Engineer: The target is the acetolactate synthase small subunit from Kytococcus, possibly just one domain of it: MKRHALSVTAENHPGVLTKVCGLFATRDANIQYLAAAPTLQKGVSHMTIVVRANDQFDVEDLITHVEQVPHVVAVEAIDDVDAVATELQTTADRAPRTVGSLTQRAF

The starting binder is a nanobody, numbered sequentially along its chain: QVQLVESGGGLVQAGDSLRLSCAASGRTDSVYDMGWFRQAPGKERERVASILLIVGLADYADSVKGRFTISRDNAKRTLYLQMNTLKPEDTAVYYCAALAHVGNLYWGQGTQVTVSS

Predicted complex (target, then binder):
Amino acid sequence: MKRHALSVTAENHPGVLTKVCGLFATRDANIQYLAAAPTLQKGVSHMTIVVRANDQFDVEDLITHVEQVPHVVAVEAIDDVDAVATELQTTADRAPRTVGSLTQRAF
Amino acid sequence: QVQLVESGGGLVQAGDSLRLSCAASGRTDSVYDMGWFRQAPGKERERVASILLIVGLADYADSVKGRFTISRDNAKRTLYLQMNTLKPEDTAVYYCAALAHVGNLYWGQGTQVTVSS
């Protein structure tokens, strides 16, 4: 079992997250972490997704299919999966943060 | 674990140009969005411009469209704000901001821009 990490940028639209997550499920990839957060551009959000999958999993094929989901702007593989997974775990262990004002704490 | 340092601020006259720089260091590979904000005395901090780093898509506040240009280098380690046709109302402390994976938000210390009439 290996871990893979993706950075997905998408327009805010109902069903985008569902479609993206569905592409992992159809490939037997188990989502270990998922974080969604706004970008600095109105109506555009960013998702960080870490999955565990078997040796049959083709991350390049997944990226191609995610890029084709309506409203997805960009998809990129994250090279240092362990670093991003650690950041996601650290964020999950900390106090809540606020996103609506950039002068305040994080979500 | 991203550090941002702004430079290039100063005192200029209305109509002048100025270029701000923001040097990013640390885990810059995790940064997906960057922008410039400003805060005038007694006002709330406001977004001036932002850029989605993967695709290079820039967006601007209406008050600066056509006068300001956000850009970055190829390595995405330095963010620029070219400010043309400066007006006294552009006077503010300008802050660089970065969003990294999981929505972590980082700020620089700010650089003062003062535009005299």

Where does it sit?

Analyst: On a site made of target strands including A35 to P38, H46, T48 and E76, the loop from T39 to K42, and a helix bearing V84, E87 and L88. All structures and binding effects here are computed predictions, not measurements.

Engineer: The first round is L99I in CDR3, where the leucine rests against target T39 and L40. What happens?

Analyst: Predicted binding is essentially unchanged. Isoleucine keeps both contacts, so either hydrophobic shape seems to fit. Binder R27 also gains a salt bridge to target E87, without evident benefit. The starting design remains the running best.

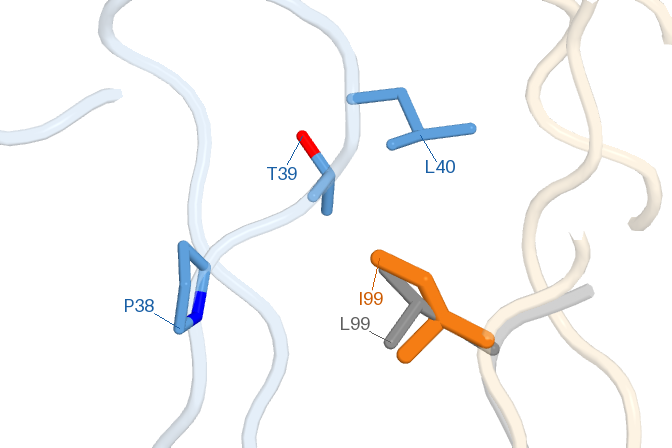
L99I beside target P38, T39 and L40, with the old side chain gray, the new one orange and target residues blue. These views use one predicted model apiece and draw its polar contacts as dashes; the text goes by what most predictions agree on, which may be fewer bonds.

Engineer: And H101V? This CDR3 histidine leans on target V84.

Analyst: It makes little predicted difference and is dropped. Valine reaches target T48, V84, E87 and L88, but binder D29 now lies near target D80. Repulsion between those acids may offset the extra packing.

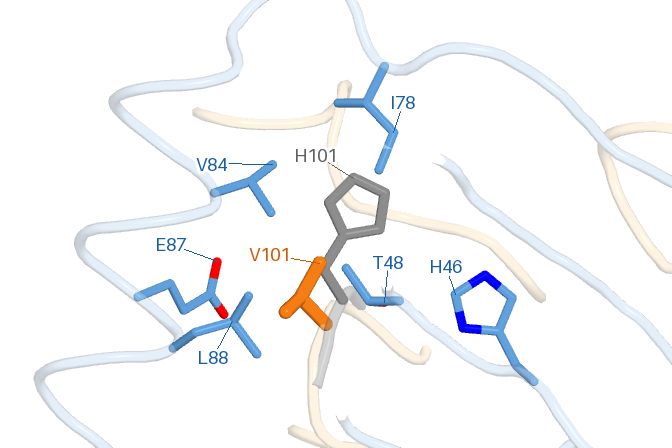
H101V with target T48, V84, E87 and L88.

Engineer: What about G103H, also in CDR3? The glycine only grazes target A37.

Analyst: That is predicted to improve binding, and it becomes the running best. Histidine lies across target A35, A36 and A37 and hydrogen-bonds to target H46, probably filling space that glycine leaves empty. Binder D33 and S50 also gain hydrogen bonds to the target loop, while binder Y32 and I54 lose some contacts.

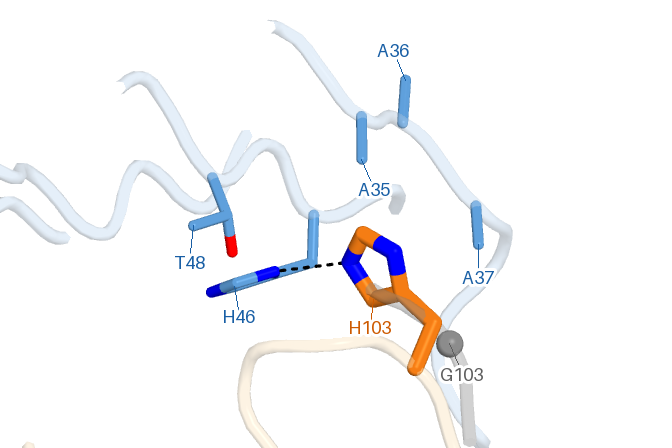
G103H with target A35, A36, A37 and H46.

Engineer: Next is Y32E in CDR1, where the tyrosine sits against target H46.

Analyst: The edit is predicted to impair binding, so Y32 stays. Glutamate still touches H46 and hydrogen-bonds to target S7. Despite new backbone bonds elsewhere, binder D33 and S50 lose their bonds to target Q41, and S50 its bond to the L40 backbone. The aromatic ring may help hold that arrangement.

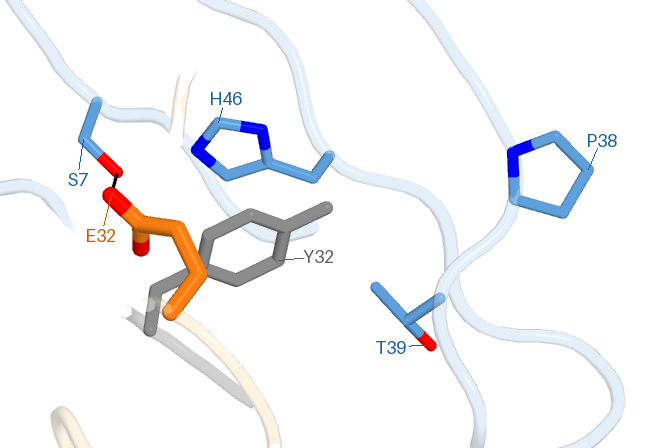
Y32E with target S7 and H46.

Engineer: How does S50Y/L105A fare? S50 in CDR2 touches target L40 and hydrogen-bonds to its backbone and to Q41. L105 in CDR3 just brushes L40.

Analyst: Predicted binding is greatly impaired, and both edits are discarded. Y50 contacts L40 and Q41 without either hydrogen bond, A105 has no lasting contact, and binder D33 loses its bond to Q41. Tyrosine may be too large here, though the two effects cannot be separated.

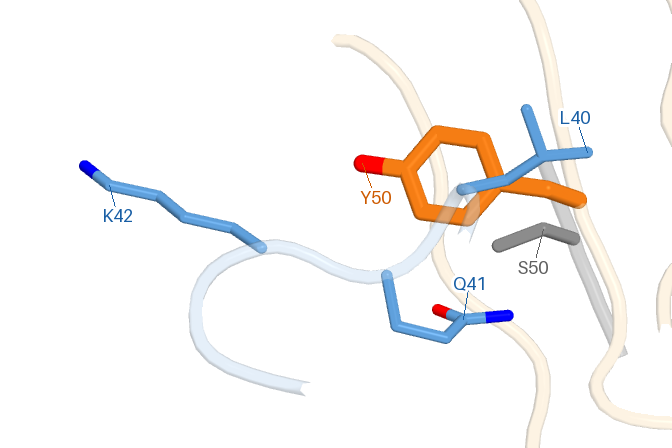
S50Y with target L40, Q41 and K42.

Engineer: Then D59Y, at a CDR2 position that only skims target Q41 and K42?

Analyst: It is expected to impair binding and is set aside. Tyrosine settles against Q41, and binder framework residue R47 against target L40. Losing a negative charge near K42 may cost more than that packing returns.

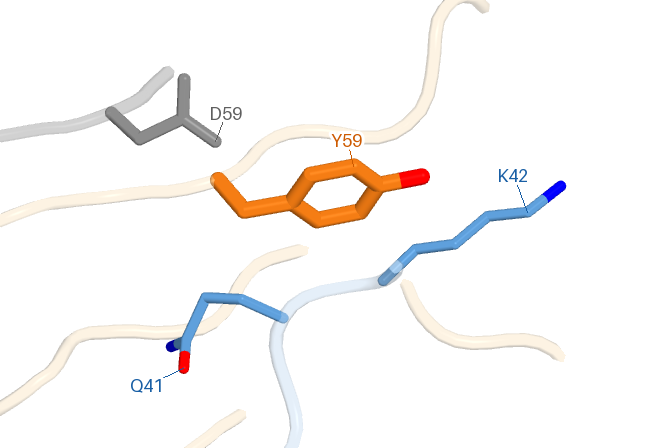
D59Y with target Q41 and K42.

Engineer: What does H103I do? The histidine covers target A35 to A37 and bonds to target H46.

Analyst: The prediction is impaired binding, so H103 stays. Isoleucine covers the same alanines but cannot make the hydrogen bond, and binder H101 loses its backbone bond to target T48. The position seems to need polarity as well as size.

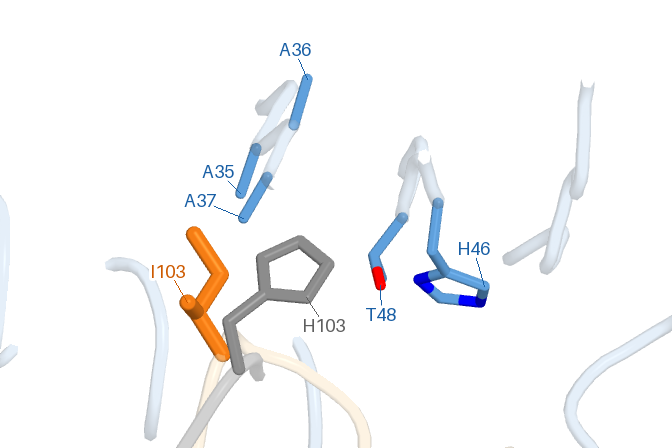
H103I with target A35, A36, A37 and H46.

Engineer: Now L52T/H101S. L52 in CDR2 contacts target T9, T39 and Q41. In the running best, H101 touches target I78 and hydrogen-bonds to E76 and, through its own backbone, to T48.

Analyst: Together they are predicted to impair binding severely, and neither is kept. T52 hardly reaches T9 and Q41, while S101 retains only the backbone bond. Binder D33 and S50 also lose hydrogen bonds to the target loop, despite gains elsewhere. The shorter side chains probably leave gaps, but neither can be blamed individually.

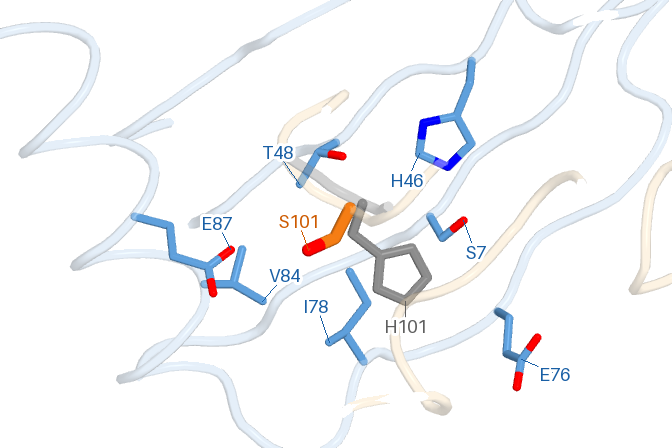
H101S with target T48, E76 and I78.

Engineer: And N104P in CDR3? The asparagine now has only a glancing contact with target E87.

Analyst: Modelled binding stays about level, and N104 is retained. Proline makes no persistent contact, suggesting that this side chain contributes little.

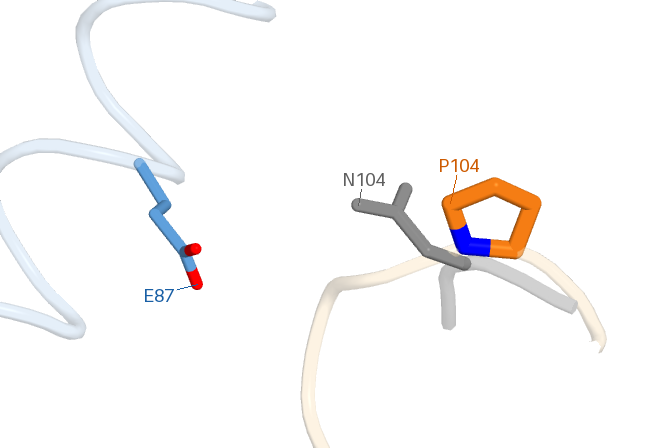
N104P with target E87.

Engineer: What about V102A, where the CDR3 valine meets the target helix at E87 and L88?

Analyst: This is predicted to improve binding and joins G103H in the running best. Alanine touches the same residues, so the contacts do not explain the gain. Perhaps the smaller group sits more easily against the helix.

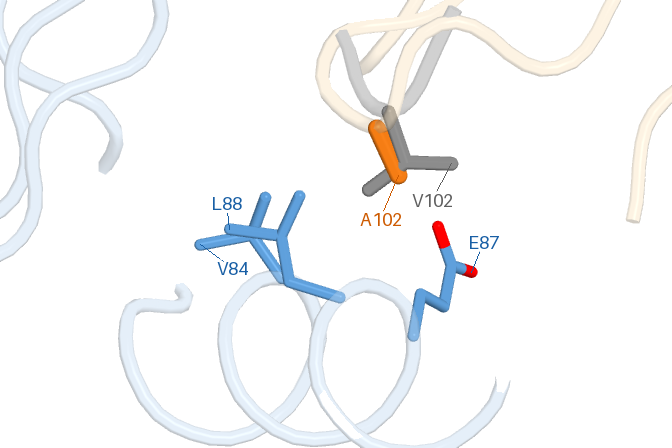
V102A with target V84, E87 and L88.

Engineer: Next comes S50Q/L99I. S50 bonds to target Q41 and the L40 backbone, and L99 rests on target T39 and L40.

Analyst: The pair is predicted to impair binding sharply and is dropped. Q50 touches both L40 and Q41 and bonds to the Q41 side chain and backbone, but loses the bond to L40. I99 loses T39, and binder L52 loses Q41. Since L99I alone was neutral in the starting design, crowding by glutamine is the likelier cause.

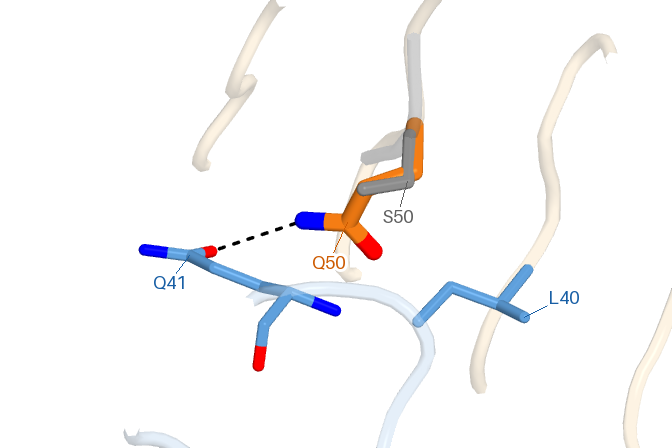
S50Q with target L40 and Q41.

Engineer: And D59W? The aspartate is still only lightly in contact with target Q41 and K42.

Analyst: Tryptophan is expected to impair binding, so D59 remains. It lies against Q41, while binder S50 loses its bond to that residue. As with tyrosine, a large neutral ring seems a poor substitute for a small acid beside this polar loop.

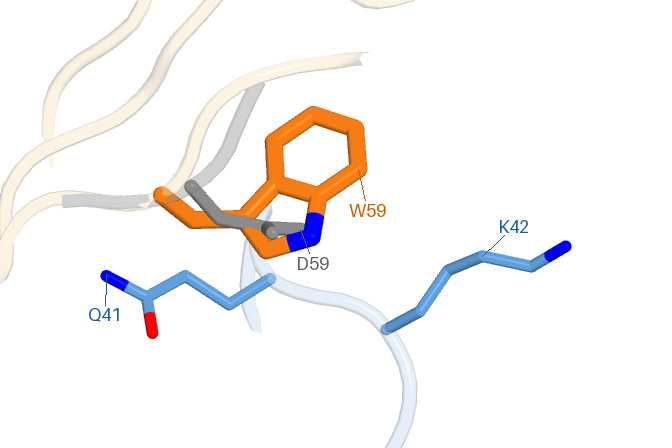
D59W with target Q41 and K42.

Engineer: What of D33N/I54L? D33 in CDR1 currently touches target L40 and bonds to its backbone. I54 in CDR2 lies against target E76.

Analyst: They are predicted to improve binding, and both enter the running best. N33 keeps the L40 contacts and adds a hydrogen bond to target Q41, while L54 stays on E76. The backbone of binder I51 also bonds to Q41, and binder Y32 replaces L52 against target T39. An amide can both donate and accept hydrogen bonds, which may suit this loop, but neither edit is isolated.

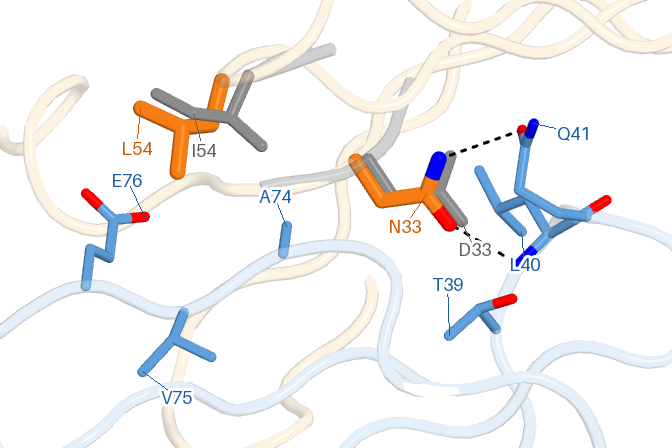
D33N/I54L with target L40, Q41 and E76.

Engineer: How about L105Y, where the leucine scarcely reaches target L40?

Analyst: No clear change in binding is predicted, and L105 stays. Tyrosine makes fuller contact with L40, but the binder already surrounds that residue, so more may add little.

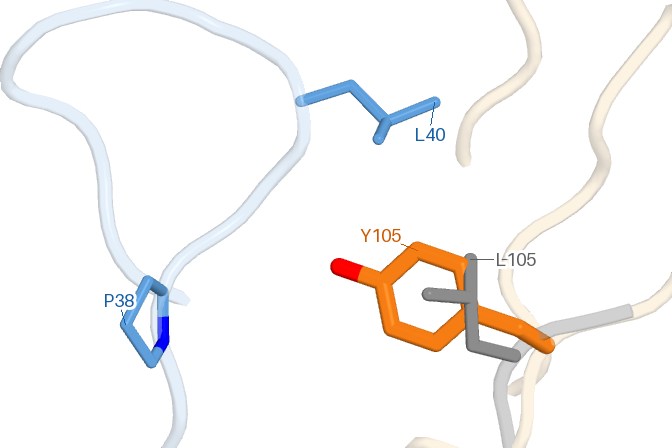
L105Y with target P38 and L40.

Engineer: Then V55W/A97V? V55 in CDR2 grazes target V73 and A74, and A97 in CDR3 grazes target L40.

Analyst: Predicted binding is impaired, so neither carries forward. W55 presses on A74 and V97 on L40, but binder Y32 loses target T39. The added bulk from either edit may shift the fit.

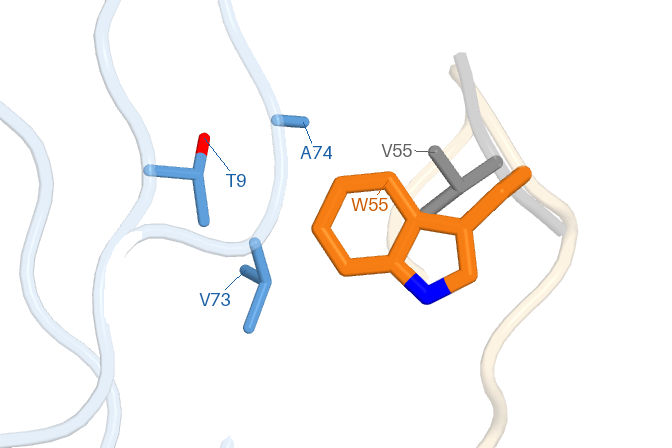
V55W with target T9, V73 and A74.

Engineer: And I51L in CDR2, whose backbone bonds to target Q41?

Analyst: It leaves predicted binding much the same, and I51 is retained. Leucine keeps the bond, as is reasonable for a contact made by the main chain.

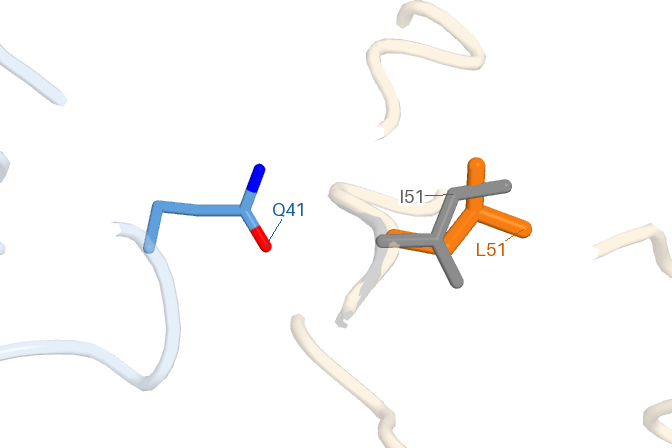
I51L with target Q41.

Engineer: Which design is best overall?

Analyst: The one carrying D33N/I54L/V102A/G103H. It is predicted to bind far better than the start, with a confidently modelled interface.

Its sequence is: QVQLVESGGGLVQAGDSLRLSCAASGRTDSVYNMGWFRQAPGKERERVASILLLVGLADYADSVKGRFTISRDNAKRTLYLQMNTLKPEDTAVYYCAALAHAHNLYWGQGTQVTVSS

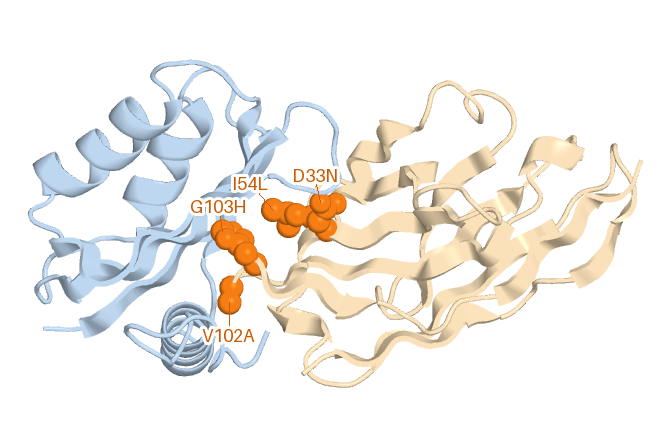
The final complex, with the target pale blue, the binder pale orange and side chains that differ from the start as orange spheres.

Engineer: So what does this target want from a binder?

Analyst: The predictions favor a close grip on target L40 and Q41. Binder F37 and L99 supply hydrophobic packing around L40. Binder N33, R47 and the small S50 hydrogen-bond to its backbone, while N33, S50 and the backbones of I51 and L57 engage Q41.

Along the target strands, they favor an aromatic ring at binder position 32, leucines at 52 and 54, and a histidine at 103 that both covers the alanines and bonds to target H46. Against the helix, alanine at binder 102 is preferred to valine.

They argue against glutamate at binder 32, isoleucine at 103, large aromatics at 59, shortening 52 and 101 together, enlarging 55 and 97 together, and probably larger residues at 50. Extra packing alone often brings no predicted gain, especially when hydrogen bonds to the target loop are lost.